# Editing a nanobody against a DUF695 domain-containing protein

The target is a DUF695 domain-containing protein from Bacteroidota.

Target sequence: MSQYIDSYYLVENRTLEVINTFFSKYLPSGKEELAMDYPFPQYSDTPQTIYHSVKELLLYLGNNPDSEYIIYFKNKDELSEIKQIVLQYTDDGKLIFGVSSIGNDPSSSKSIQLFREIKNFLNSHNACATIEEPPPTNSLDFVDFCDERYRI

Starting nanobody, numbered sequentially: QVQLVESGGGSVQAGGSLRLSCAASGTTDSLDTFGWFRQAPGKEREGVAALNAVRGTPYYADSVKGRFTVSLDNAKNTVYLQMNSLKPEDTALYYCAATSFLLWPVFHKGLYQYWGQGTQVTVSA

All structures and binding outcomes here are computer predictions, not measurements, with designs ranked by their modelled interfaces.

## Variant 1: F101T

F101T, in the binder's CDR3 loop, ranks far lower than the starting design, our first baseline. Phe101 lies against target Leu34, Tyr72, Phe73 and Lys74, whereas the threonine variant cannot be placed reliably. A small polar side chain probably cannot cover this largely nonpolar patch.

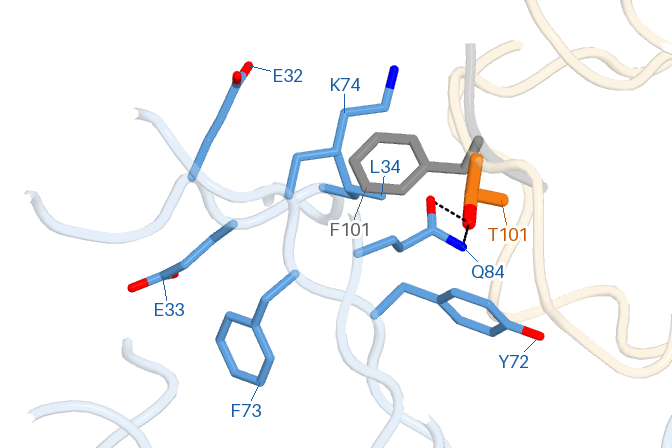
F101T, with the old side chain gray, the new one orange, and target residues including Leu34, Tyr72 and Lys74 blue. These views use one predicted model apiece and draw its polar contacts as dashes; the text follows the consensus of the predictions, so the two can differ.

## Variant 2: T99D

The predicted effect of T99D, in CDR3, is strongly negative. Thr99 only grazes target Leu34, yet aspartate leaves no dependable model of the complex. So slight a contact does not explain the loss; the new charge may disturb the loop.

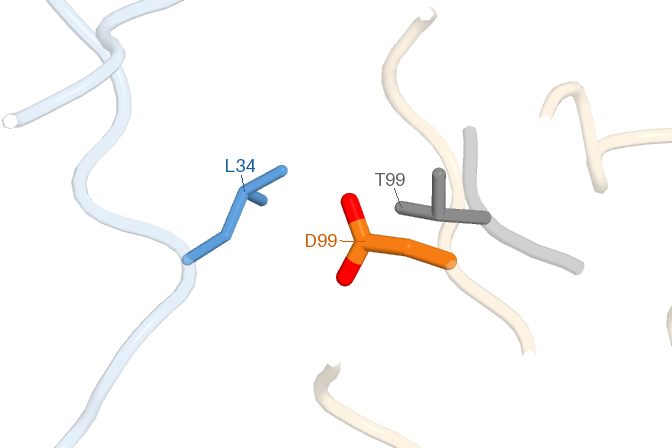
T99D beside target Leu34.

## Variant 3: W104H

With W104H in CDR3, predicted affinity is lower. Tryptophan nestles among target Tyr8, Ile70, Val86, Gln88, Ile96, Pro134 and Pro135. Histidine keeps the backbone hydrogen bond to target Tyr72 but otherwise meets only Glu132 and Pro134, suggesting that it is too small and polar for this pocket.

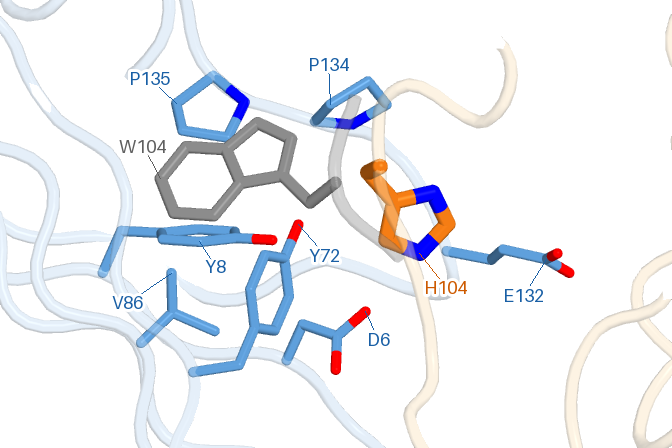
W104H among target Tyr8, Tyr72, Val86 and Pro134.

## Variant 4: R55L

R55L, in CDR2, ranks far lower. Arg55 forms a salt bridge with target Asp6 and rests against Glu132; with leucine, no convincing arrangement emerges. Removing a positive, hydrogen-bonding group from this acidic area is a plausible cause.

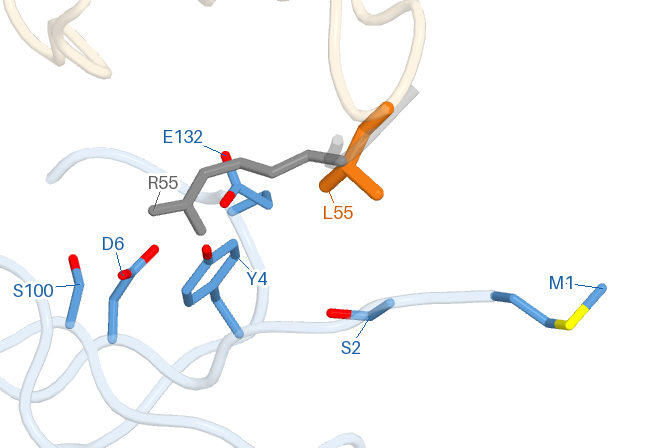
R55L near target Tyr4, Asp6 and Glu132.

## Variant 5: L111A

L111A, in CDR3, leaves predicted affinity about the same and is not kept. Leucine touches target Leu34 and Tyr72, while alanine reaches only Tyr72. Either the Leu34 contact matters little, or gains elsewhere, such as binder Phe101 meeting target Gln84, compensate.

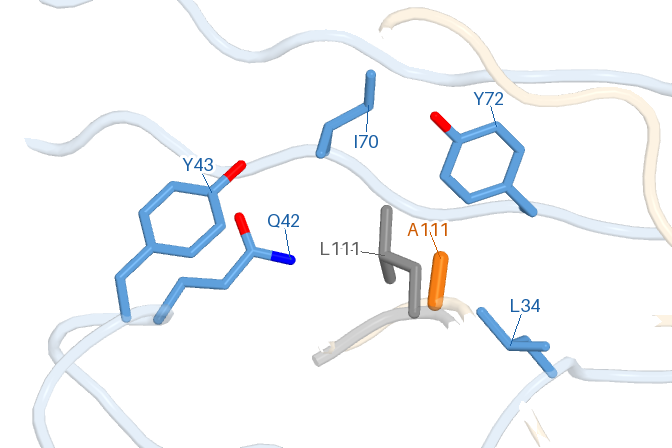
L111A with target Leu34 and Tyr72.

## Variant 6: G110R

G110R, in CDR3, ranks higher and becomes the baseline. Glycine has no lasting contact with the target, whereas arginine reaches its Pro39. Binder Arg55 also trades target Glu132 for Tyr4, and binder Val106 meets target Tyr43, although binder Thr57 and Leu111 each lose a contact. The benefit could come from arginine's reach or from this wider rearrangement.

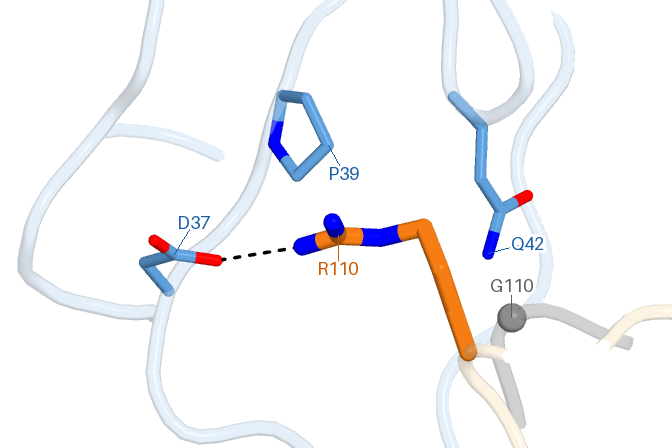
G110R near target Asp37, Pro39 and Gln42.

## Variant 7: F101L

Predicted affinity is much lower with F101L. Leucine still touches target Leu34 and Tyr72 but gives up Glu33, Phe73 and Lys74. Being nonpolar is apparently not enough here: the patch seems to need the breadth of an aromatic ring.

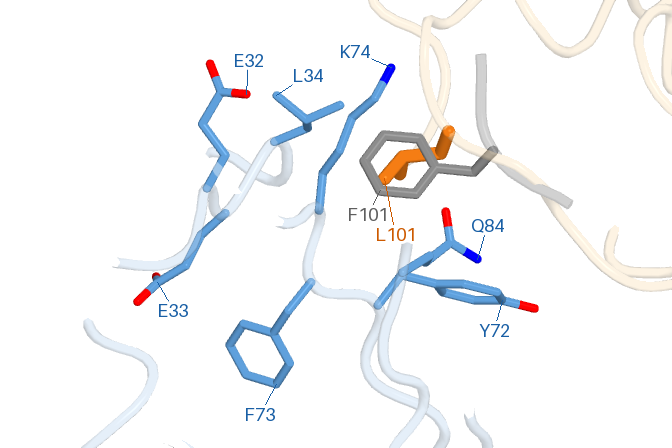
F101L against target Leu34, Tyr72, Phe73 and Lys74.

## Variant 8: R55Y

R55Y has a negative predicted effect. Tyrosine lies against target Tyr4, Ile131 and Glu132, but arginine's salt bridge to Asp6 becomes a hydrogen bond, and its bond to the Tyr4 backbone disappears. These reduced polar interactions may account for the drop.

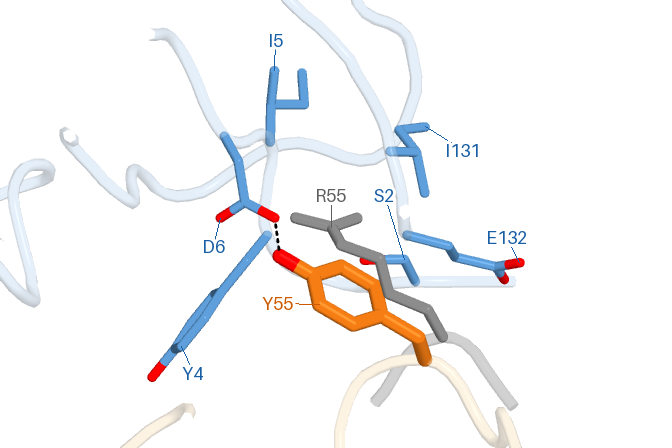
R55Y beside target Tyr4, Asp6 and Ile131.

## Variant 9: W104R

W104R ranks lower than the baseline. Arginine gains a salt bridge to target Asp6 but loses tryptophan's contacts with Tyr8, Ile70, Val86, Gln88 and Pro135. The charge pair apparently cannot repay the cost of leaving the pocket poorly filled.

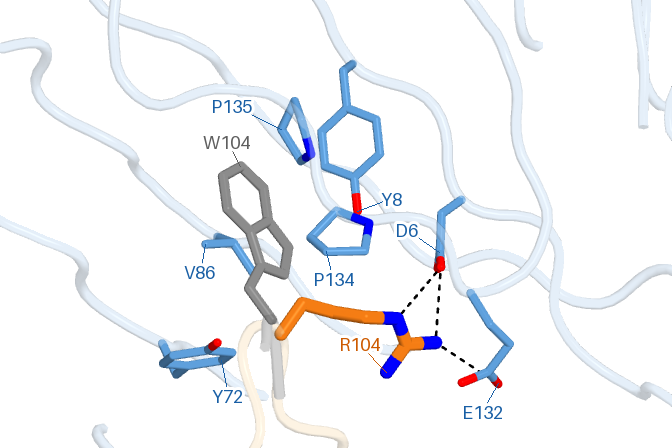
W104R among target Asp6, Tyr8, Val86 and Pro134.

## Variant 10: R55L with Arg110

On the baseline carrying G110R, the predicted effect of R55L is negative. Leucine touches only target Glu132, giving up Tyr4, Ile131 and the Asp6 salt bridge. The penalty is smaller than before, but again suggests that this position needs a polar partner for target Asp6.

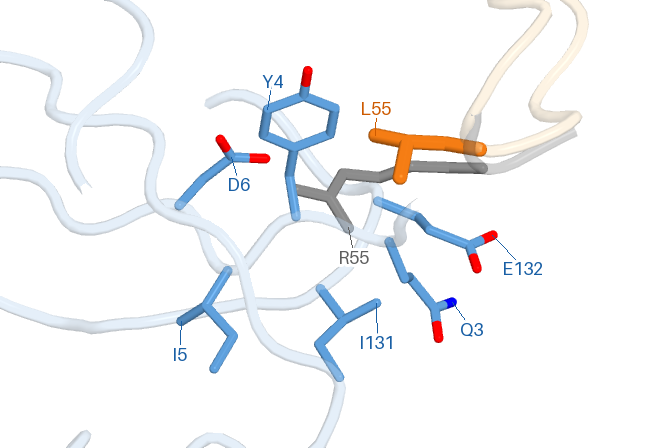
R55L with target Tyr4, Asp6, Ile131 and Glu132.

## Variant 11: F101I

F101I ranks far lower. Phenylalanine spans the target patch around Leu34 and Tyr72, but with isoleucine the binder's placement becomes uncertain. Like threonine and leucine, isoleucine lacks a flat ring, which strengthens the inference that shape matters here.

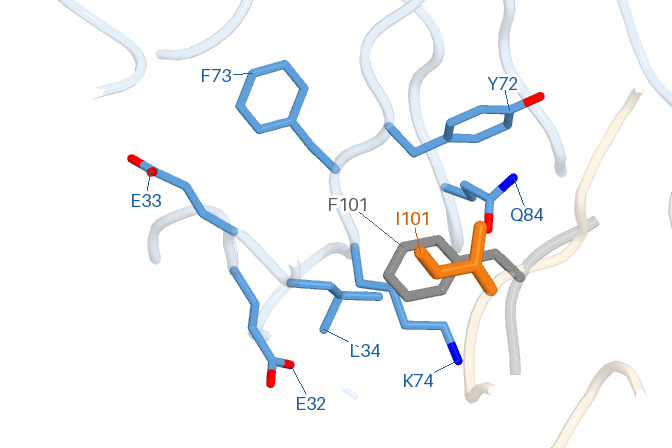
F101I near target Leu34, Tyr72 and Phe73.

## Variant 12: L103W

Predicted affinity is lower for L103W, in CDR3. Leucine touches just target Tyr72; tryptophan adds Asp6, Tyr8, Gln84, Val86 and the target stretch from Gly98 to Ser100. However, the binder shifts, and its Phe101 loses target Phe73 and Lys74. The extra bulk seems to gain contacts by displacing more valuable ones.

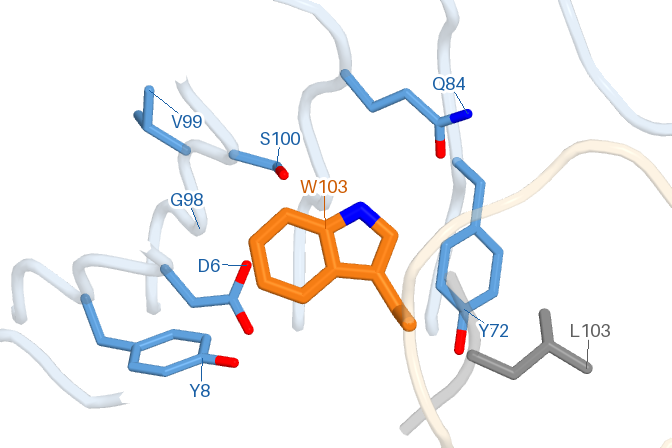
L103W among target Asp6, Tyr8, Tyr72 and Gln84.

## Variant 13: P105Q

The predicted effect of P105Q, in CDR3, is strongly positive, and it joins G110R in the baseline. Proline rests on target Pro134. Glutamine instead hydrogen-bonds to target Tyr43 and makes a backbone hydrogen bond to Tyr72, while binder Trp104 gains target Gly98.

Proline has no backbone NH to donate, so replacing it may let the loop pair better with the target strand carrying Tyr72. This variant cannot separate the backbone's contribution from the side chain's.

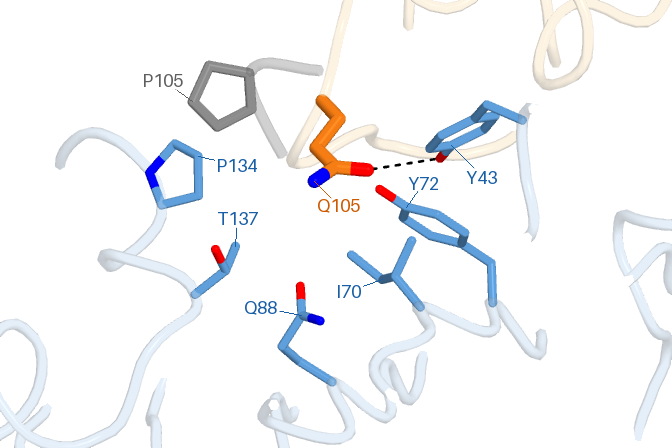
P105Q with target Tyr43, Tyr72 and Pro134.

## Variant 14: W104R with Gln105

On the new baseline, W104R ranks lower. Arginine pairs with target Asp6, hydrogen-bonds to Tyr8 and retains Tyr72, Val86 and Pro134, but loses Ile70, Gln88, Ile96, Gly98 and Pro135. Binder Asp32 also loses its salt bridge to target Lys74. Even with polar partners, a slender side chain seems a poor substitute for tryptophan's broad rings.

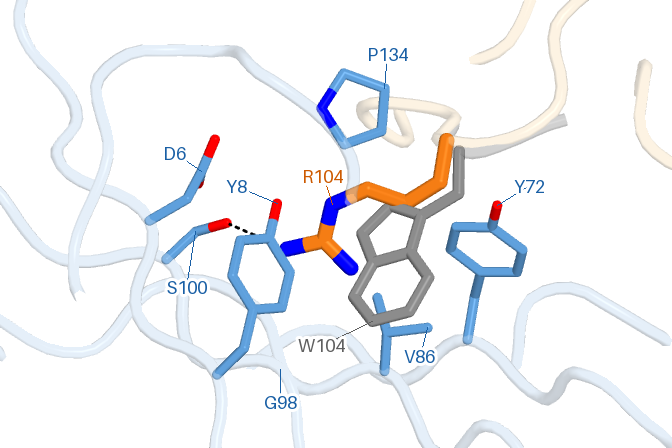
W104R beside target Asp6, Tyr8, Val86 and Gly98.

## Variant 15: L102P

L102P, in CDR3, makes predicted affinity much lower. Leu102 forms a backbone hydrogen bond with target Gln84, which proline merely touches, and the salt bridge from binder Asp32 to target Lys74 is lost. Proline's missing NH and rigid ring probably disrupt the backbone pairing.

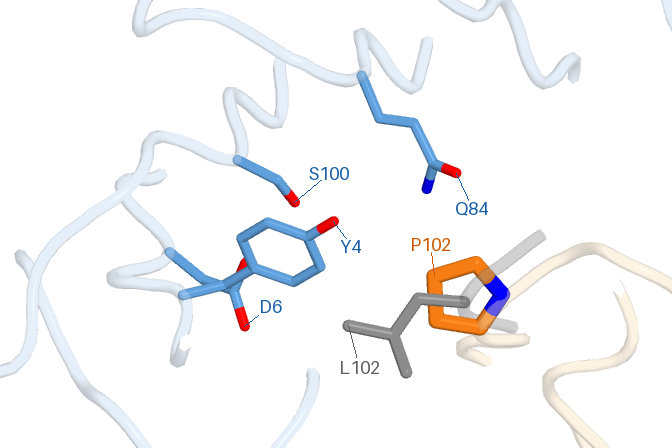
L102P near target Tyr4 and Gln84.

## Variant 16: R55Y with Gln105

With Gln105 present, R55Y ranks about level with the baseline, and arginine stays. Tyrosine gives up the salt bridge to target Asp6 and the bond to the Ile131 backbone, but hydrogen-bonds to Asp6 and the Tyr4 backbone. That last bond was absent in the earlier R55Y variant, which may explain why the edit is tolerated here.

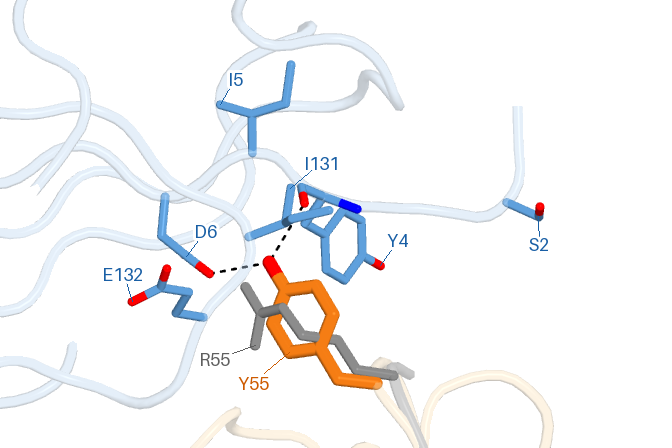
R55Y among target Tyr4, Asp6 and Ile131.

## Variant 17: F101Y

The predicted effect of F101Y is roughly neutral, so the baseline stands. Tyrosine preserves the contacts with target Leu34, Tyr72, Phe73 and Lys74, and adds a hydrogen bond to the Leu34 backbone without evident benefit. It is the only tolerated replacement tried here, pointing to the ring as the important feature.

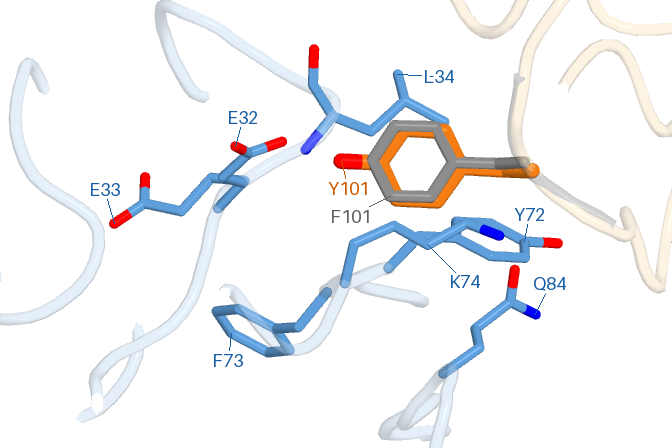
F101Y against target Leu34, Tyr72, Phe73 and Lys74.

## The resulting design: P105Q and G110R

The best design carries P105Q and G110R and ranks far higher than the start. Its interface is predicted with moderate confidence.

Final sequence: QVQLVESGGGSVQAGGSLRLSCAASGTTDSLDTFGWFRQAPGKEREGVAALNAVRGTPYYADSVKGRFTVSLDNAKNTVYLQMNSLKPEDTALYYCAATSFLLWQVFHKRLYQYWGQGTQVTVSA

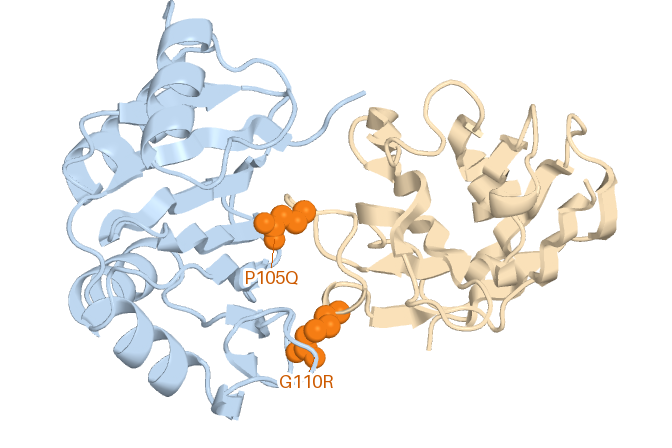
The final complex, with the target pale blue, the binder pale orange, and the side chains from P105Q and G110R as orange spheres.

## What this target wants from a binder

The predictions favor an interface carried mainly by CDR3, with two aromatic anchors. Binder position 101 suits phenylalanine or tyrosine, covering target Leu34 and Tyr72 through Lys74. Position 104 suits tryptophan, filling the pocket around target Tyr8, Val86 and Pro134.

They also favor backbone hydrogen bonds from binder positions 102 and 105 to target Gln84 and Tyr72, with glutamine at 105 reaching target Tyr43. Arginine is preferred over glycine at binder position 110. In CDR2, position 55 does best with a polar partner for target Asp6: arginine is the consistent choice, and tyrosine matches it only once Gln105 is present.

On the binder, the predictions argue against nonaromatic residues at 101, histidine or arginine at 104, proline at 102 or 105, aspartate at 99, leucine at 55, and the bulk of tryptophan at 103.